The starting design was a nanobody (VHH) modelled against a HupH hydrogenase expression protein C-terminal domain-containing protein from Alphaproteobacteria.

Target: MFSFVTTGNAIPFLHEIKHALEHLLKTGTESVIDLGAIPFAPGDERILEEILGQGEVDATLTIMGQSHVRETAIPGVWRVDHLDTNGAFQSRFIEITFLPNILKTQPEDAERGLATLVEHLGAIESIGKPQGDT

Starting nanobody: QVQLQESGGGLVQAGGSLRLSCAASRSVFLILRENWYRQPPGMQRELVATIKVNGKTKYADSVKGRFTISRDRARNTVYLQMNSLKPEDTGVYYCNALLILIDDYGLGIYWGQGTQVTVSS

Numbering is sequential along each chain, with no antibody scheme. All structures and binding effects here came from prediction rather than experiment.

The nanobody's CDR3 lay along the target's N-terminal loop, with Leu107 and Ile109 making backbone hydrogen bonds to target Phe4 and Phe2. Its Leu32, Arg33, Leu98 and Ile100 faced the target helix bearing Arg46, Ile47, Glu50 and Ile51, while its Phe29 and Tyr105 rested on target Ile11. Each candidate was built on the best design so far, and its mutations were carried forward only if it ranked higher.

## Candidate 1: R33F, Y105K, Y110H

Arg33 had formed a salt bridge with target Glu50, close to the like-charged target Arg46. Tyr105 had covered target Ile11 and Pro12, and Tyr110 target Met1. Carrying these mutations, the binder was predicted to be much weaker than the starting design. No reliable pose emerged, perhaps because a salt bridge and aromatic packing were removed together.

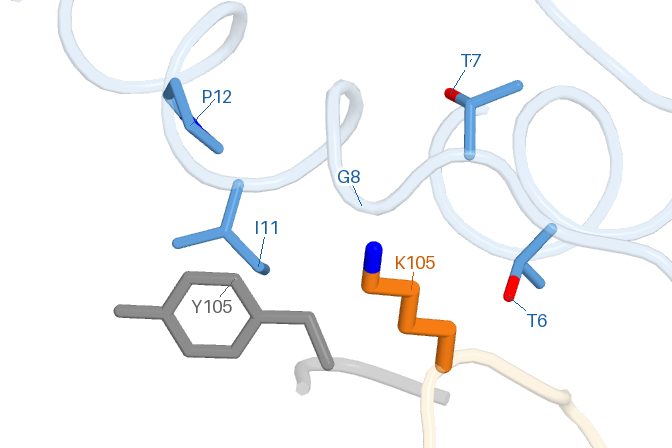
Y105K overlaid on the earlier pose near target Ile11 and Pro12, with the old side chain gray, the new one orange and target residues blue. Dashes in these pictures mark polar contacts in a single prediction; the description keeps to bonds found in a majority of the models.

## Candidate 2: V28I, I100L, Y105P

Val28 had made no consistent contact, Ile100 had touched target Ile47, and Tyr105 target Ile11 and Pro12. Of the two, the starting design and this candidate, the better predicted binder was the starting design. None of the new residues held a steady contact, and binder Phe29 lost target Ile11. Reduced hydrophobic coverage was the likely cost.

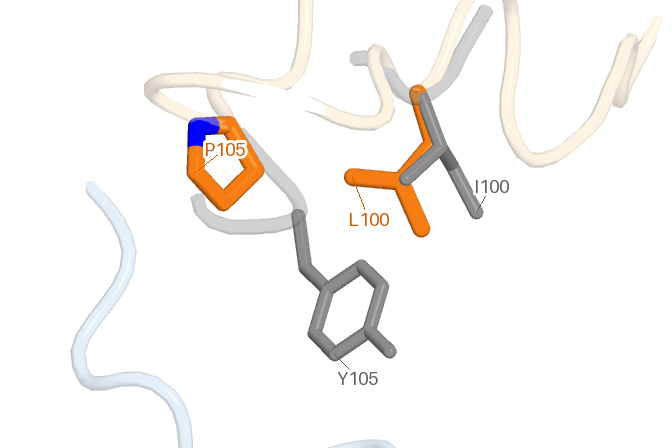
Y105P and I100L, with the old binder overlaid on the new pose and no target residue near enough to draw.

## Candidate 3: F29M, R33W, I109E

Phe29 had rested on target Ile11, Arg33 had paired with target Glu50, and Ile109 had lain against target Phe2 and Phe4. In the model, these mutations severely impaired binding. The complex was too uncertain to read, but glutamate would be a poor partner for those phenylalanine rings.

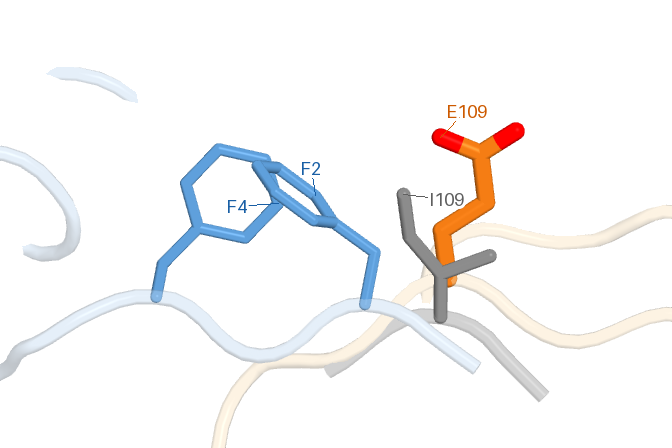
I109E beside target Phe2 and Phe4.

## Candidate 4: I31F, Y105G, I109E

Ile31 had no stable partner, Tyr105 had covered target Ile11 and Pro12, and Ile109 target Phe2 and Phe4. Bottom line: far poorer predicted binding, with no dependable pose. Glycine removed the tyrosine ring, and the recurrence of I109E added to the suspicion against charge there.

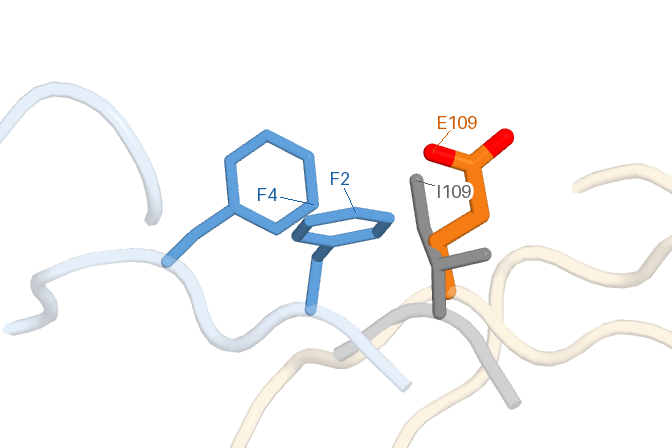
I109E with target Phe2 and Phe4.

## Candidate 5: L32K, V53Y, I100W

Leu32 had nestled against target Ile47, Glu50 and Ile51. Val53 had grazed the latter two, and Ile100 had met Ile47. With these mutations, the binder was expected to be far weaker than the best design so far. Its placement was unresolved. Lysine might have paired with Glu50, but would suit the isoleucines badly, and the added rings may have crowded the helix.

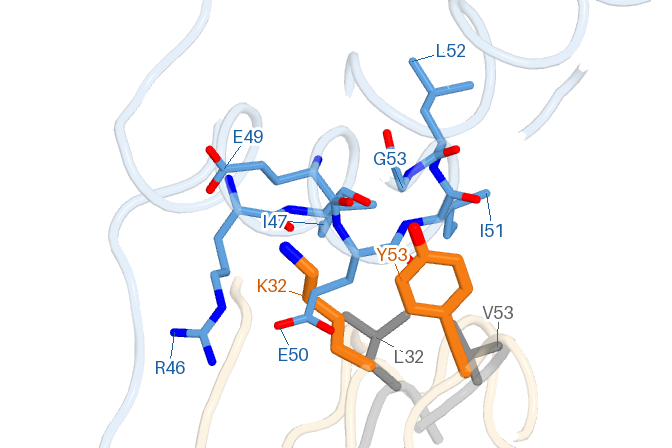
V53Y and L32K overlaid on the earlier pose near target Ile47, Glu50 and Ile51.

## Candidate 6: L32M, Y105D, G108S

Leu32 had sat on the target's Ile47 helix, Tyr105 on target Ile11 and Pro12, and Gly108 had skimmed target Phe2, Ser3 and Phe4. Between this candidate and the best design so far, the prediction strongly favored the latter. No convincing pose formed. Aspartate facing a nonpolar patch was one plausible cause.

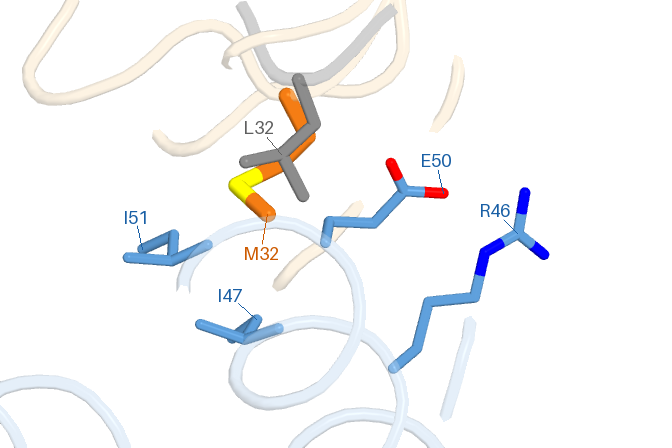
L32M beside target Arg46, Ile47, Glu50 and Ile51.

## Candidate 7: L32R, D104I, Y110W

Leu32 had contacted target Ile47, Glu50 and Ile51, Asp104 had brushed target Gly8, and Tyr110 had touched target Met1. These mutations sharply impaired predicted binding and left the pose uncertain. Like lysine, arginine may have been too long and polar for leucine's place, despite the acid nearby.

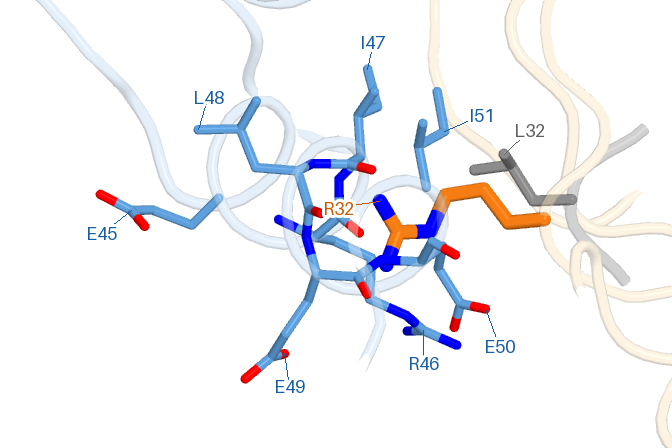
L32R overlaid on the earlier pose near target Ile47, Glu50 and Ile51.

## Candidate 8: Y105E, G106D, L107D

Tyr105 had covered target Ile11 and Pro12, Gly106 had grazed target Thr6, and Leu107 had fitted among target Phe4, Gly43, Arg46 and Ile47. Bottom line: much poorer computed binding, without a trustworthy pose. Burying consecutive acids on a largely nonpolar surface probably cost more than Arg46 could repay.

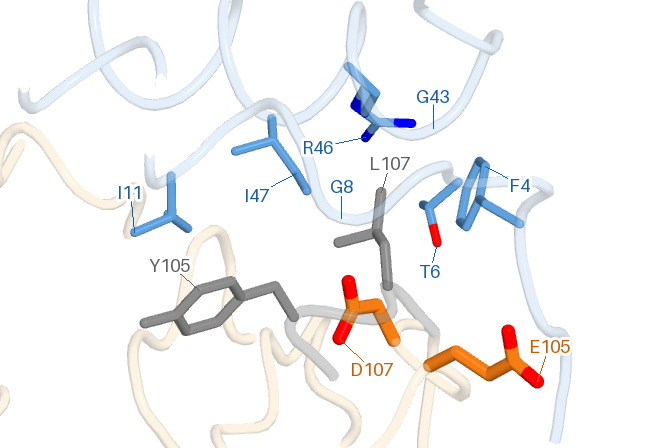
L107D and Y105E overlaid on the earlier pose near target Phe4, Ile11, Arg46 and Ile47.

## Candidate 9: L30F, R33N, G108F

Leu30 had just reached target Ile51, Arg33 had bridged to target Glu50 near target Arg46, and Gly108 had skimmed target Phe2, Ser3 and Phe4. Carrying these mutations, the binder was predicted to be stronger, and it became the best design so far.

Asn33 hydrogen-bonded to target Glu50, Phe108 settled against target Met1 and Ser3, and Phe30 had no steady contact. Asparagine probably kept a polar link while relieving repulsion from Arg46, and Phe108 added packing that glycine could not offer. Their separate contributions were unknown.

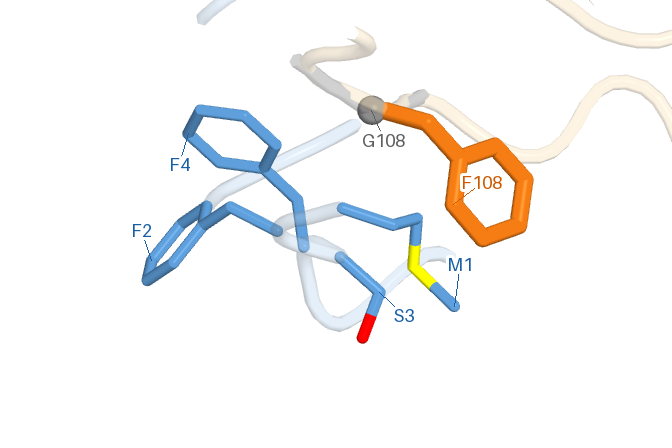
G108F beside target Met1, Phe2, Ser3 and Phe4.

## Candidate 10: D104T, Y105F, L107M

Asp104 had brushed target Gly8, Tyr105 had covered target Ile11 and Pro12, and Leu107 had sat between target Phe4 and the Ile47 helix. Of the two, this candidate and the best design so far, the latter was by far the better predicted binder. No credible pose remained, and the earlier contacts did not explain why such mild changes cost so much.

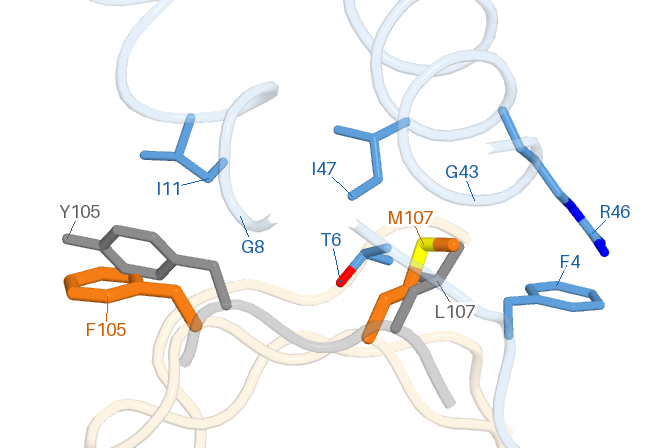
L107M and Y105F near target Phe4, Ile11, Arg46 and Ile47.

## Candidate 11: L98D, I100M, F108N

Leu98 had touched target Phe4, Arg46 and Glu50, Ile100 target Ile47, and Phe108 target Met1 and Ser3. These mutations were computed to impair binding greatly. The pose was unreliable. Hydrophobic packing was probably lost, and aspartate may have been too short to pair well with Arg46.

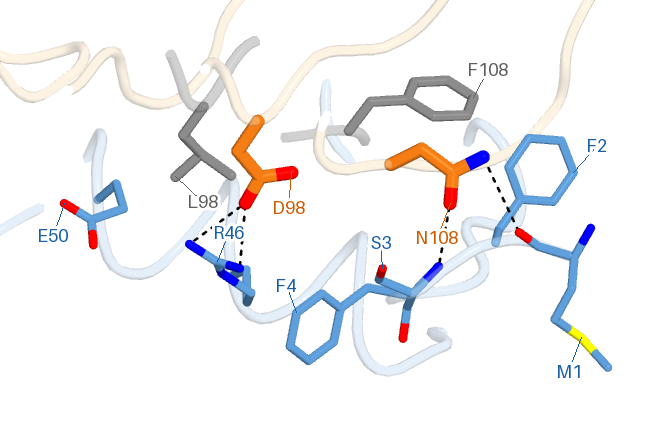
F108N and L98D near target Met1, Ser3, Arg46 and Glu50.

## Candidate 12: L32H, N33K, F108Y

Leu32 had rested on target Glu50 and Ile51, Asn33 had hydrogen-bonded to that glutamate, and Phe108 had met target Met1 and Ser3. Bottom line: much poorer expected binding, with no settled pose. Lysine may have revived the repulsion from target Arg46, while histidine fitted leucine's place poorly.

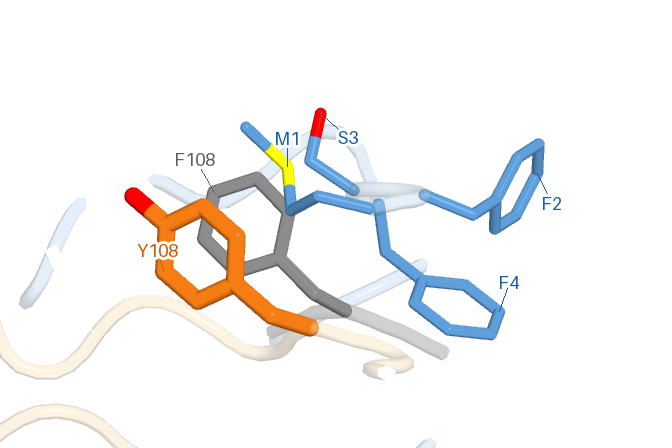
F108Y beside target Met1, Phe2, Ser3 and Phe4.

## Candidate 13: F29Y, L98E, F108L

Phe29 had touched target Ile11, Leu98 target Phe4, Arg46 and Glu50, and Phe108 target Met1 and Ser3. With these mutations, the binder was modelled as stronger, and it replaced candidate 9 as the best design so far.

Glu98 formed a salt bridge with target Arg46, while Tyr29 and Leu108 kept their predecessors' contacts. Binder Val53 now packed against target Glu50, and binder Ile100 reached target Ile11. Glutamate, a carbon longer than aspartate, plausibly had the reach that Arg46 required, though it was never tested alone.

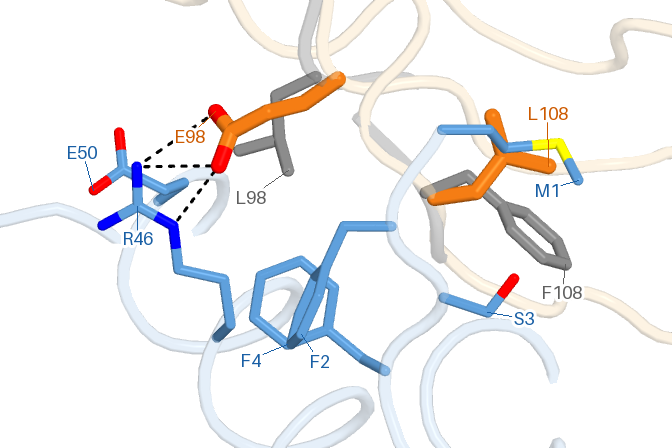
F108L and L98E near target Met1, Ser3, Arg46 and Glu50.

## Candidate 14: Y105P, L108P, I109D

Tyr105 had covered target Ile11 and Pro12, Leu108 target Met1 and Ser3, and Ile109 target Phe2 and Phe4. Compared with this candidate, the best design so far was much the better predicted binder. The model could not place the candidate reliably. Prolines may have distorted the backbone pairing, and aspartate again put charge by the target's rings.

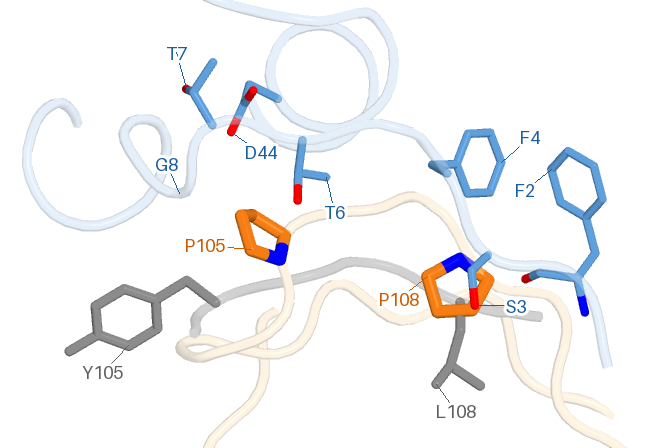
Y105P and L108P overlaid on the earlier pose near target Phe2, Ser3, Phe4 and Thr6.

## Candidate 15: F30V, L32G, L107F

Phe30 had lacked a steady partner, Leu32 had touched target Glu50 and Ile51, and Leu107 target Phe4, Gly43, Arg46 and Ile47. These mutations badly impaired modelled binding, leaving no clear pose. Glycine probably left a gap, and phenylalanine may have been the wrong shape for Leu107's niche.

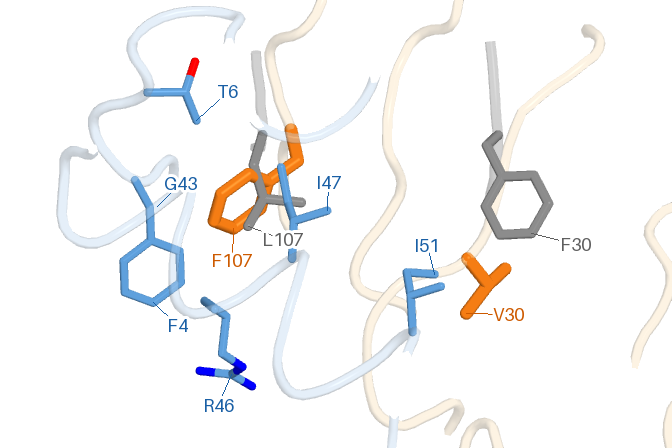
L107F and F30V near target Phe4, Arg46, Ile47 and Ile51.

## Candidate 16: L32M, G106P, L107K

Leu32 had met target Glu50 and Ile51, Gly106 had grazed target Thr6, and Leu107 had lain among target Phe4, Gly43, Arg46 and Ile47. Bottom line: far poorer predicted binding and an undetermined pose. Lysine would bring like charge beside Arg46, and proline may have strained the loop.

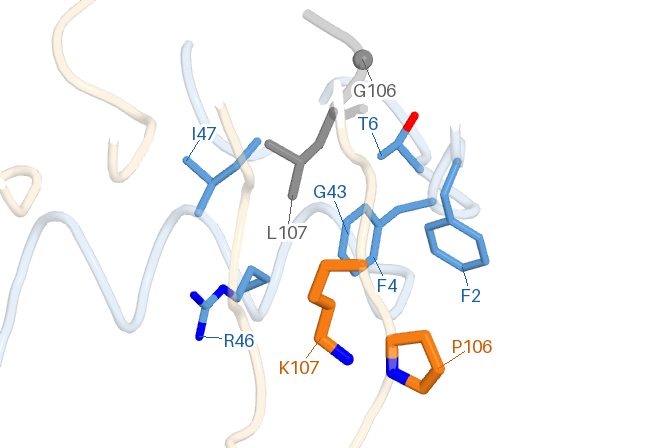
L107K and G106P overlaid on the earlier pose near target Phe4, Thr6, Arg46 and Ile47.

## Candidate 17: L32I, Y105Q, L108F

Leu32 had contacted target Glu50 and Ile51, Tyr105 target Ile11 and Pro12, and Leu108 target Met1 and Ser3. Carrying these mutations, the binder was expected to be much weaker than the best design so far. No firm pose emerged. Since candidate 9 had accommodated Phe108, the altered shape at 32 or the lost ring at 105 seemed likelier causes.

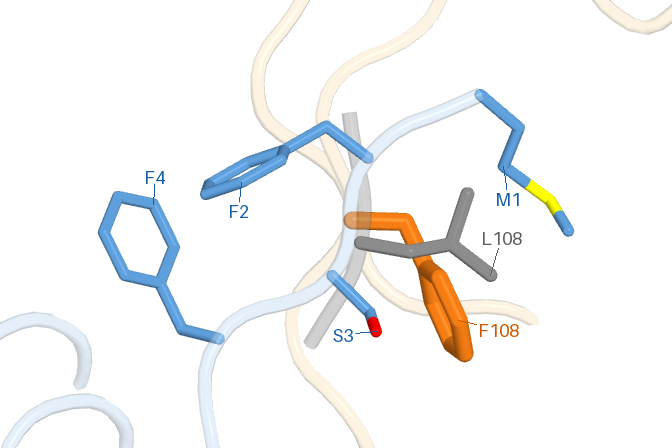
L108F beside target Met1, Phe2, Ser3 and Phe4.

## Candidate 18: V53L, Y105P, G106S

Val53 had leaned on target Glu50, Tyr105 had covered target Ile11 and Pro12, and Gly106 had brushed target Thr6. Of the two, this candidate and the best design so far, the prediction favored the latter by a wide margin. The pose was doubtful, perhaps because CDR3 lost both tyrosine's packing and glycine's flexibility.

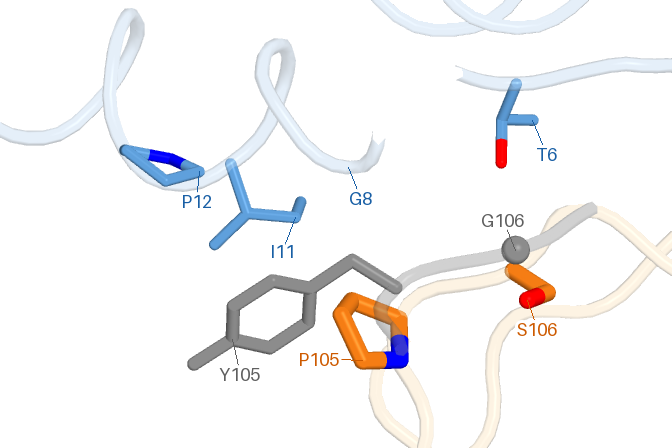
Y105P and G106S near target Thr6, Gly8, Ile11 and Pro12.

## What the predictions favored

Candidate 13 was the best overall, differing from the start by F29Y, L30F, R33N, L98E and G108L. It was predicted to bind better than the start, with moderate confidence in its interface.

Final nanobody: QVQLQESGGGLVQAGGSLRLSCAASRSVYFILNENWYRQPPGMQRELVATIKVNGKTKYADSVKGRFTISRDRARNTVYLQMNSLKPEDTGVYYCNAELILIDDYGLLIYWGQGTQVTVSS

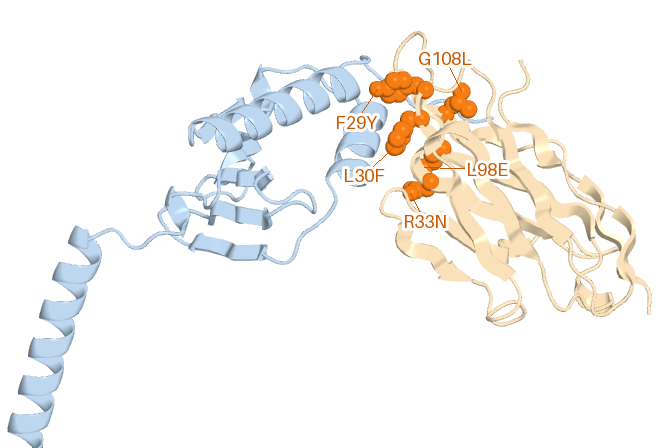
The final complex, with the target pale blue, the binder pale orange and side chains that differ from the start as orange spheres.

Mutations always came in groups, so single-position preferences remain inferences. Along the target's N-terminal loop, the predictions favored backbone pairing through binder Leu107 and Ile109, a sizeable nonpolar residue at 108 (leucine or phenylalanine), and Tyr110 against target Met1. Over target Ile11, Pro12, Ile47 and Ile51, they favored hydrophobic cover from an aromatic at binder position 29, together with Leu32, Ile100 and Tyr105. At the helix's charged pair, they favored binder Glu98 opposite target Arg46, with neutral Asn33 and small Val53 against target Glu50.

The modelled results argued against charge at binder positions 32, 105, 107 and 109, positive or aromatic residues at 33, and prolines from 105 to 108. Even conservative swaps deserved caution, since every candidate that replaced Leu32, Ile100, Tyr105 or Leu107 was predicted to bind worse.